An aspartate sits among the mostly nonpolar side chains lining the substrate pocket of bacterial dihydrofolate reductase, the target of this 77-residue minibinder. All structures here were predicted, and every change in binding was computed from them rather than measured.

Target: MDIIVAVSENWGIGKSNKLLFNIPDDMARFRALSRGKTLIMGRETLESLPGGKPLPGRRNIVLTHRENYDAKGAEVVGSFKELFELLGEGIEDAALIGGGSLFSQLLSKCRKAYVTKIFAAPDADRYFPDLDADPEWVLESDEGDRYYNDLRYRFLVYSNKTPEC

Starting binder: QNVAEQILELFEKAMEENGAFDEELMEELEELAGGDEAAQKEAMEIMYDVLVENFPEDENGSEIADFIAAVFLRAAQ

Here is the predicted structure of the unmutated complex.
């Protein structure tokens, strides 16, 4: 299972000036990384998508404790145990897309993190774990500085030394 | 002439011209919304629904729909 996430300079995630961070190359990267993947998300993340609907053309799995949750065509699991049983070997083709609680809880089980780092510090209400401070995570790839409307960003790939199974 | 209708016309034009999602489309969306985040969000939701319901197998429509989904997702992560 891999992570796809965009973070601020201080690893901030969450809402603030959403349109200021709409970098076209980052959106294209999300599409390229997520195509052919099973997408794993929490309930709040699904409900934040346009119309509260799962992404078309992909398998979508929503983790929630709510009974009889209408995920509008996504598959629903109530626990991490159910998630891993449902995925089986398919976990290698899965992408975790949020939110912040799931990122923190599943980080140790992820193999790679595809991180877009945006060098701005807007107010954030949630944070992604600082991978540069985590001894289990190694920066594998850094594509260098890119710019959109004076906004500096980088595409980074981190790898987990010892993913938990 | 509401903003949502103008944005839908821009996306219909982009799909006909075999246009990929690009910086020009983003700039036009921002200009039409006049910096009004609520209007931009509403237009994107309408556009997403149109694409998913009417053009589910069109490659250009799928690209635009995934862009819109990425915009919303990034704010929600």
């Amino acid at each position: 299972m891999d992570i796809i996430v965009a973070v601020s300079e201080n690893w901030g995630i969450g809402k603030s000036n959403k349109l200021l961070f709409n970098i076209p190359d980052d959106m294209a990267r999300f599409r390229a990384l997520s195509r052919g993947k099973t997408l794993i998300m929490g309930r709040e993340t699904l409900e934040s998508l346009p119309g509260g609907k799962p992404l078309p053309g992909r398998r979508n799995i929503v983790l929630t404790h709510r009974e009889n949750y209408d995920a509008k065509g996504a598959e629903v699991v109530g626990s991490f145990k159910e998630l891993f049983e449902l995925l089986g070997e398919g976990i290698e083709d899965a992408a975790l897309i949020g939110g912040g609680s799931l990122f923190s809880q599943l980080l140790s089980k992820c193999r790679k993190a595809y991180v877009t780092k945006i060098f701005a510090a807007p107010d954030a209400d949630r944070y992604f774990p600082d991978l540069d401070a985590d001894p289990e995570w190694v920066l594998e790839s850094d594509e260098g500085d890119r710019y959109y409307n004076d906004l500096r960003y980088r595409f980074l790939v981190y790898s987990n030394k010892t993913p938990e199974c | 002439q509401n903003v949502a209708e103008q944005i839908l016309e821009l996306f219909e034009k982009a799909m006909e011209e075999n246009g990929a999602f690009d910086e020009e489309l983003m700039e036009e969306l921002e200009e039409l919304a006049g910096g009004d985040e609520a209007a931009q969000k509403e237009a994107m939701e309408i556009m997403y629904d149109v694409l998913v319901e009417n053009f589910p197998e069109d490659e250009n429509g799928s690209e635009i729909a995934d862009f819109i989904a990425a915009v919303f997702l990034r704010a929600a992560q």

In the starting design, the first reference, that aspartate, target D26, paired with binder R74. The same binder helix, helix 4, laid nonpolar side chains against target M27, F30, L49 and L55.

## Position 48

Y48→W seemed to diminish predicted affinity. The tyrosine, on helix 3, had rested against target P50. Tryptophan may have been too bulky there, but the variant could not be placed reliably.

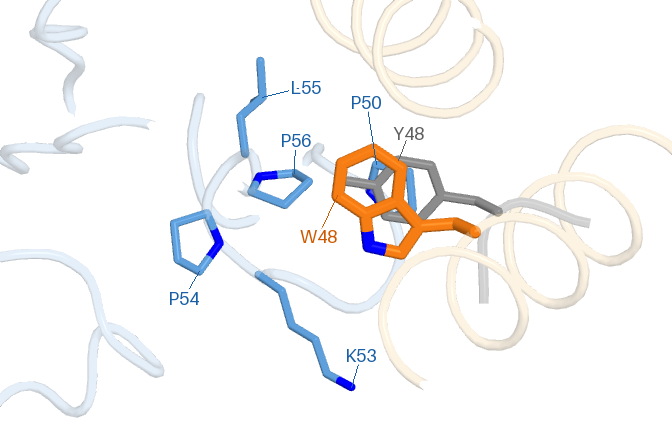
Y48→W near target P50, K53 and P56, with the old side chain gray, the new one orange and target residues blue. Here and below, any dashes link polar atoms that lie close in one sampled model; some don't hold up in repeat predictions, and the text doesn't count them.

## Position 66

Scoring placed D66→Q far below the reference in predicted binding. The aspartate had formed salt bridges with target R31 and R58, and no dependable pose emerged without it. Its charge, which glutamine lacks, probably anchored helix 4.

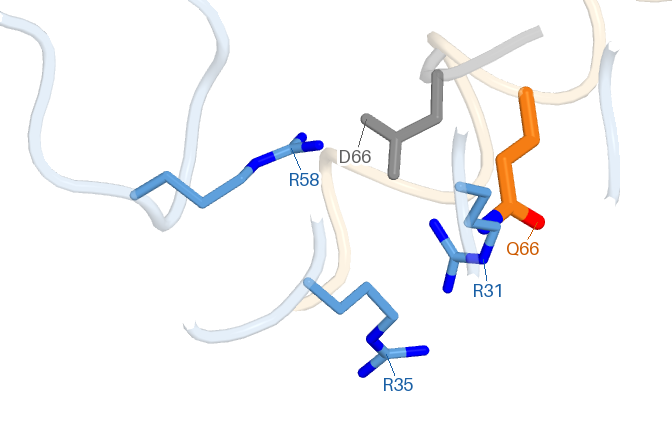
D66→Q laid onto the earlier pose, beside target R31, R35 and R58.

## Positions 70 and 72

Once A70→S and F72→M were in the sequence, modelled affinity was much lower. A70 had touched target M27 and F30, and F72 target L49 and P50. Either edit could have weakened this nonpolar packing; the new pose was too uncertain to tell.

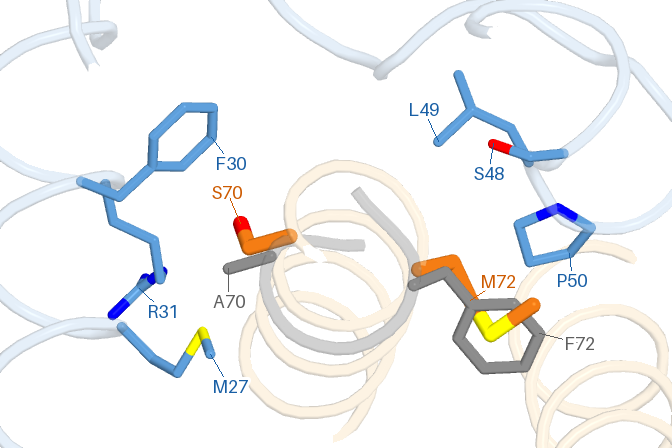
A70→S and F72→M with target M27, F30, L49 and P50.

## Position 26

The M26→Q variant was predicted to bind much more tightly and became the reference. On helix 2, methionine had only grazed target N22, and glutamine held no lasting contact, so local contacts did not explain the gain. Elsewhere, binder V3 reached target N22 and binder V52 reached target P56.

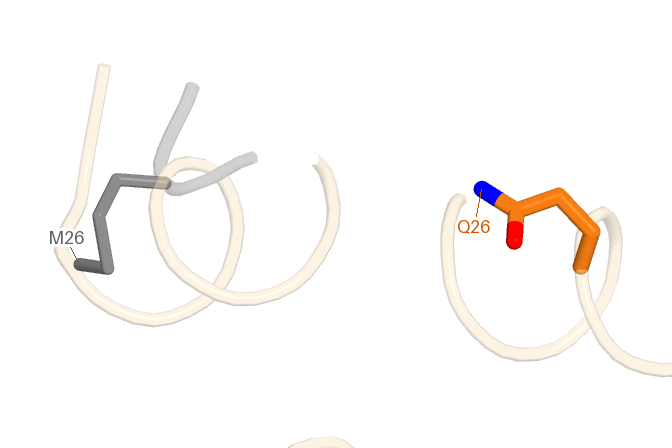
M26→Q with the old binder laid onto the new pose and no target residue near enough to draw.

## Positions 40 and 70

Q40→L with A70→Y seemed to enhance predicted affinity, and both were kept. The pose shifted, and binder position 40, previously free, now met target L19 and L20. Y70 retained alanine's partners, added target N22 and hydrogen-bonded to target D26. Either edit may have helped by burying more surface.

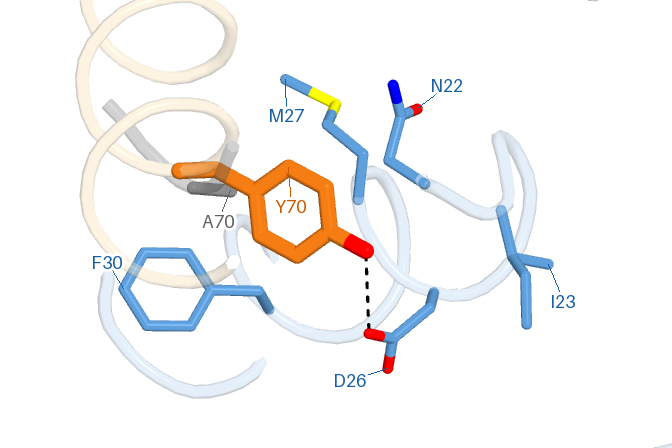
A70→Y among target N22, D26, M27 and F30.

## Positions 26, 41, 62 and 75

Modelling put Q26→M, K41→R, S62→A and A75→E together far below the reference. A62 lost serine's hydrogen bonds to target R31. R41 and E75 still touched target L19, but position 75 lost its backbone bonds to target S16 and N17. Those losses, or the return of methionine, could have been responsible.

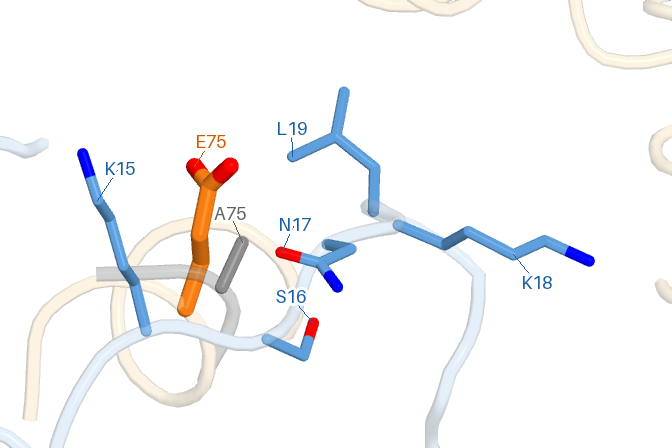
A75→E beside target S16, N17 and L19.

## Positions 66, 67, 70 and 72

With D66→M, F67→I, Y70→W and F72→Y in place, expected affinity was much lower. W70 still hydrogen-bonded to target D26, but I67 only brushed target M27 and Y72 lost target L19. M66 exchanged the arginine salt bridges for packing, a plausible cost given D66→Q.

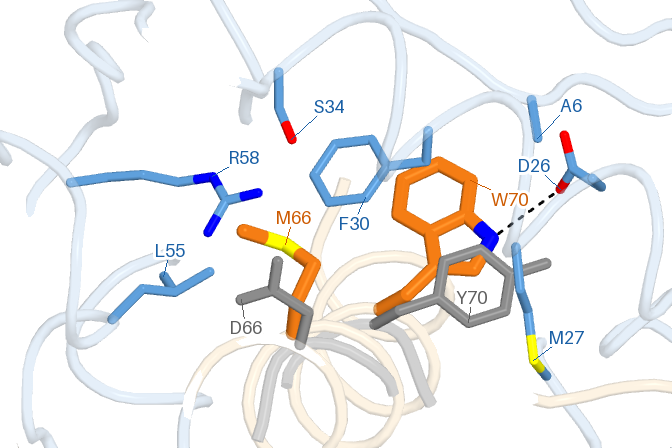
Y70→W and D66→M with target D26, F30, L55 and R58.

## Position 63

The E63→L variant was predicted to bind less tightly than the reference. Both side chains lay against target R31, suggesting that an acid suited this basic neighbour better than a hydrocarbon did.

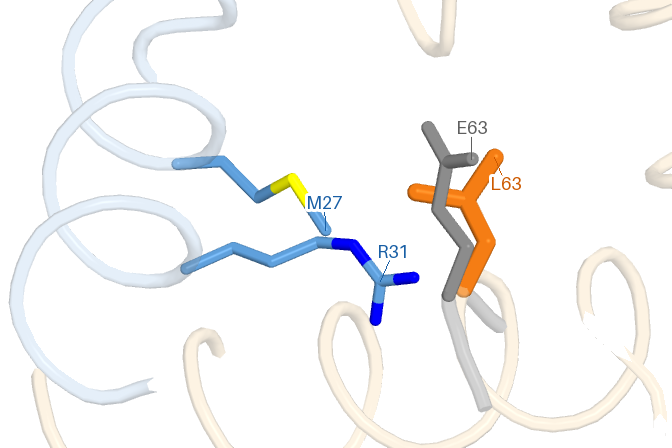
E63→L beside target M27 and R31.

## Position 70

Y70→F seemed to leave predicted affinity about intact, and the reference kept tyrosine. Phenylalanine preserved the packing against target N22, D26, M27 and F30 without the hydrogen bond to target D26, so the hydroxyl apparently added little.

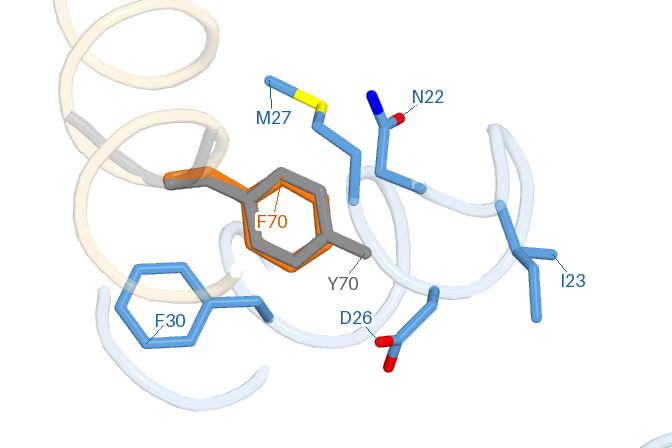
Y70→F among target N22, D26, M27 and F30.

## Positions 26, 29, 63 and 74

The calculation placed Q26→H, L29→Q, E63→K and R74→H far below the reference. Binder positions 26 and 29 let go of target L20, and K63 brought a like charge against target R31. H74 still touched target A6 but lacked the salt bridge to target D26. Any of these could have hurt.

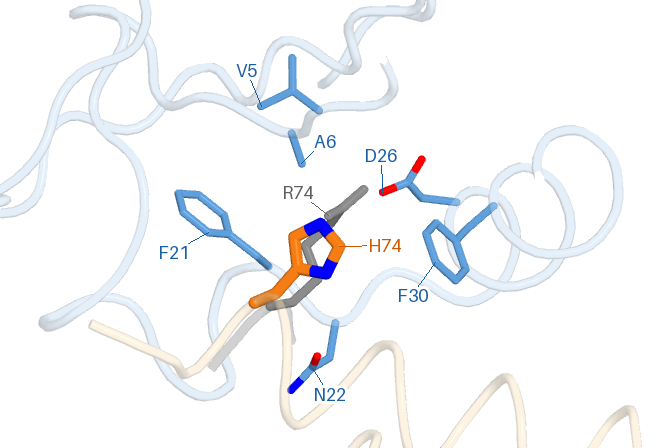
R74→H near target A6, F21 and D26.

## Positions 26, 69, 72 and 74

Once Q26→F, A69→M, F72→V and R74→L were introduced, computed affinity fell sharply, with no trustworthy pose. Leucine could not replace the salt bridge to target D26, and valine was probably too short to span target L19, L49 and P50, though the other edits may also have contributed.

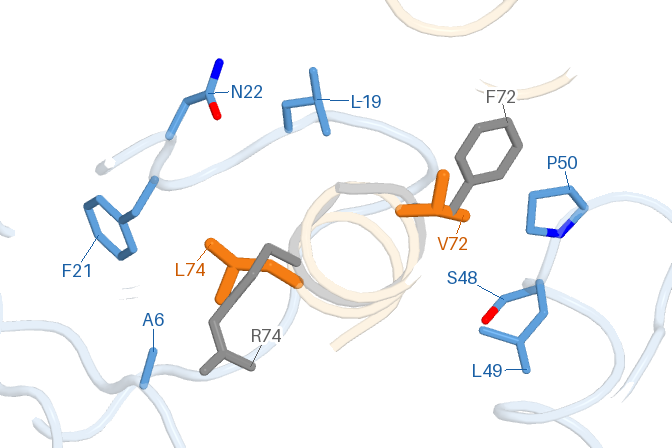
F72→V and R74→L with target A6, L19, L49 and P50.

## Positions 22, 27, 48 and 55

The variant carrying D22→S, E27→K, Y48→F and F55→Y was predicted to bind more tightly and became the reference. F48 stayed against target P50 and P56, giving up tyrosine's hydrogen bonds to the backbone of target K53 and P54. Binder K27 skimmed target Y148, while binder loop residues S22 and Y55 made no stable contact. These contacts offered no clear explanation.

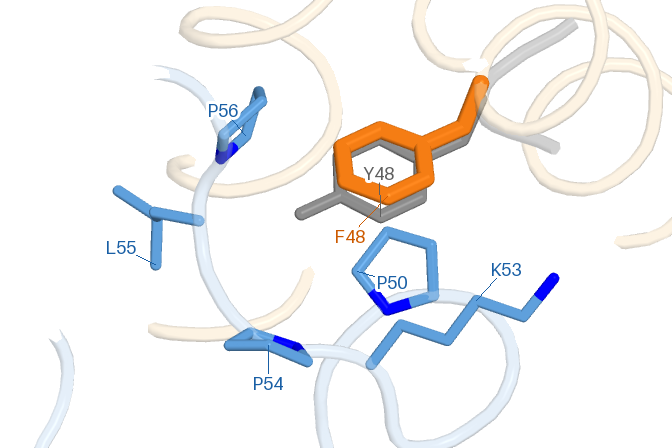
Y48→F beside target P50, K53, P54 and P56.

## Positions 37 and 67

E37→Y with F67→M seemed to diminish predicted affinity greatly. E37, on helix 3, had touched target K18 and hydrogen-bonded to the backbone of target L19; tyrosine lay against target L20 instead. M67 kept contact with target M27. Binder L40 and F72 also lost target L19, suggesting a loosened hold on that loop.

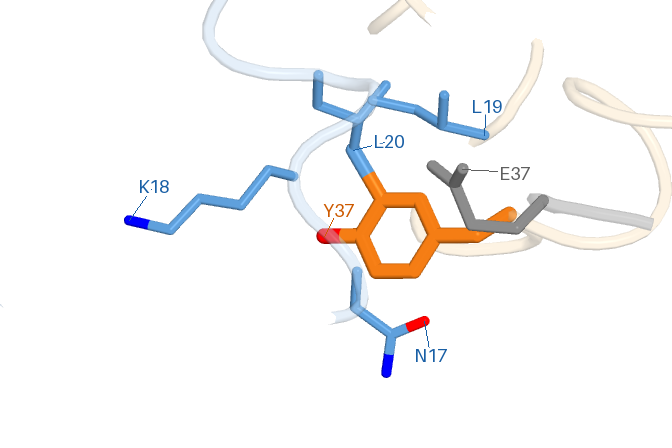
E37→Y beside target K18, L19 and L20.

## Positions 21, 62, 69 and 71

Scoring put F21→W, S62→W, A69→V and V71→N far below the reference in predicted binding. Binder W21 kept its partners and V69 added target P50, but W62 lost the hydrogen bonds to target R31. N71 traded packing against target L19 for hydrogen bonds to target L20 and N22. The new contacts apparently did not repay the losses.

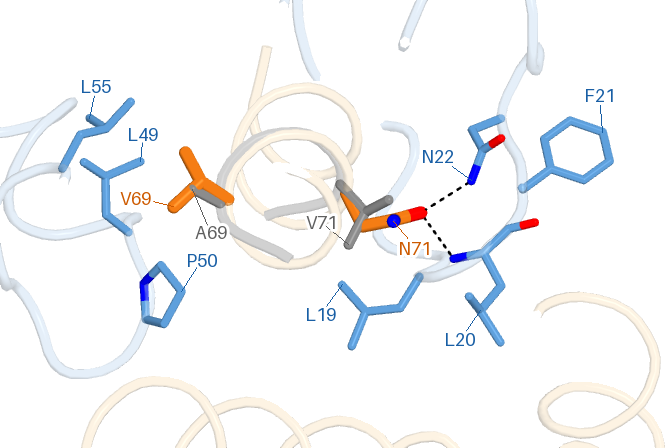
V71→N and A69→V with target L19, L20, N22, P50 and L55.

## Positions 27 and 30

With K27→H and E30→D in the sequence, modelled affinity was lower. H27 lost lysine's faint contact with target Y148, and the shorter D30 hardly reached target L20. Binder F21 and E23 also left target P24, so helix 2 may have sat less snugly.

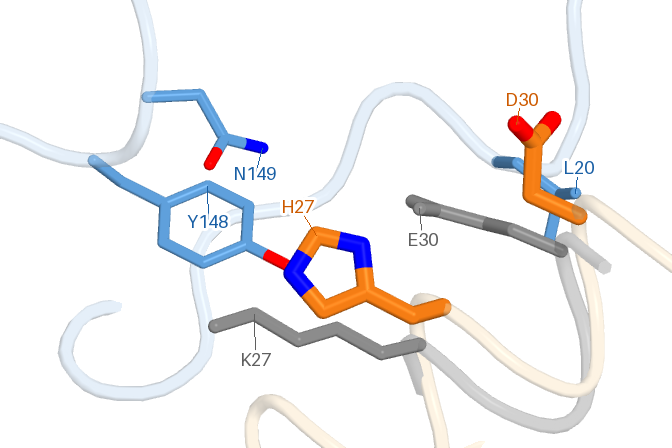
E30→D and K27→H with target L20, Y148 and N149.

## Positions 21, 48, 72 and 73

The variant combining F21→M, F48→V, F72→M and L73→E was predicted to bind far less tightly, and its placement was uncertain. It removed rings that had covered target P24, P50 and P56, and put a charge where leucine had met target F30. Both kinds of change were probably costly.

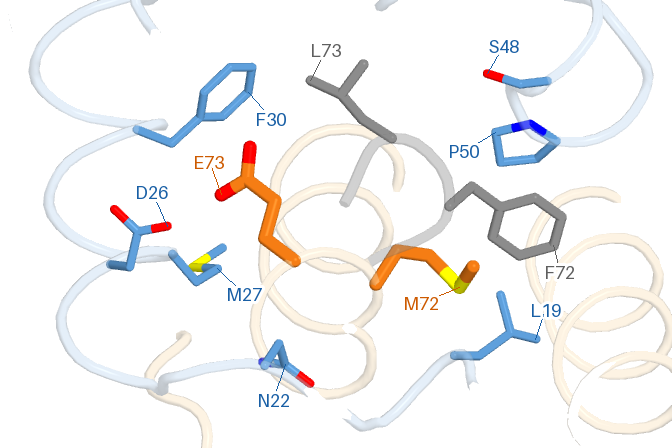
F72→M and L73→E laid onto the earlier pose, near target L19, F30 and P50.

## Position 72

F72→Q seemed to cut predicted affinity severely. The ring had spanned target L19, S48, L49 and P50, whereas glutamine reached only the proline. This lone edit suggested that the patch favored a broad nonpolar side chain.

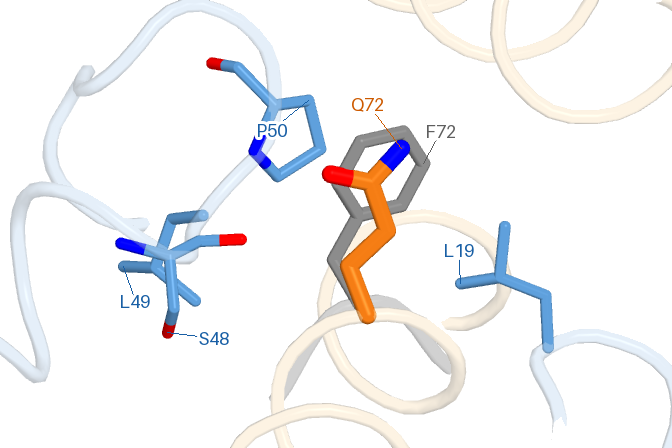
F72→Q among target L19, S48, L49 and P50.

## What the predictions favored

The best design carried D22→S, M26→Q, E27→K, Q40→L, Y48→F, F55→Y and A70→Y. It was predicted to bind far better than the start, with a confidently modelled interface.

Final binder: QNVAEQILELFEKAMEENGAFSEELQKELEELAGGDEAALKEAMEIMFDVLVENYPEDENGSEIADFIAYVFLRAAQ

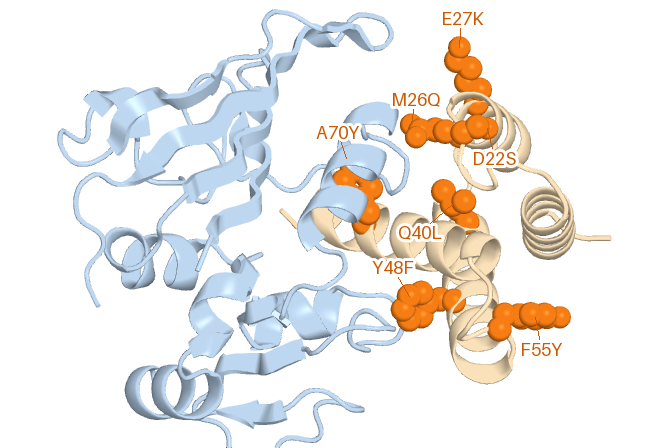
The final complex, with the target pale blue, the binder pale orange and side chains differing from the start as orange spheres.

The predictions favored an interface carried by binder helix 4. Single edits supported acids at 66, facing target R31 and R58, and at 63, together with phenylalanine at 72 against target L19, L49 and P50. At binder position 70, tyrosine and phenylalanine served about equally. On helix 2, glutamine at 26 did far better than methionine, for unclear reasons.

Combined edits gave weaker support for binder R74 opposite target D26, L73 against target F30, S62 beside target R31, F48 on the target's prolines, and E37, L40, V71 and A75 along the loop around target L19. The changes to avoid were neutralizing the acids at binder 63 and 66, putting a polar side chain at 72 and enlarging 48 to tryptophan.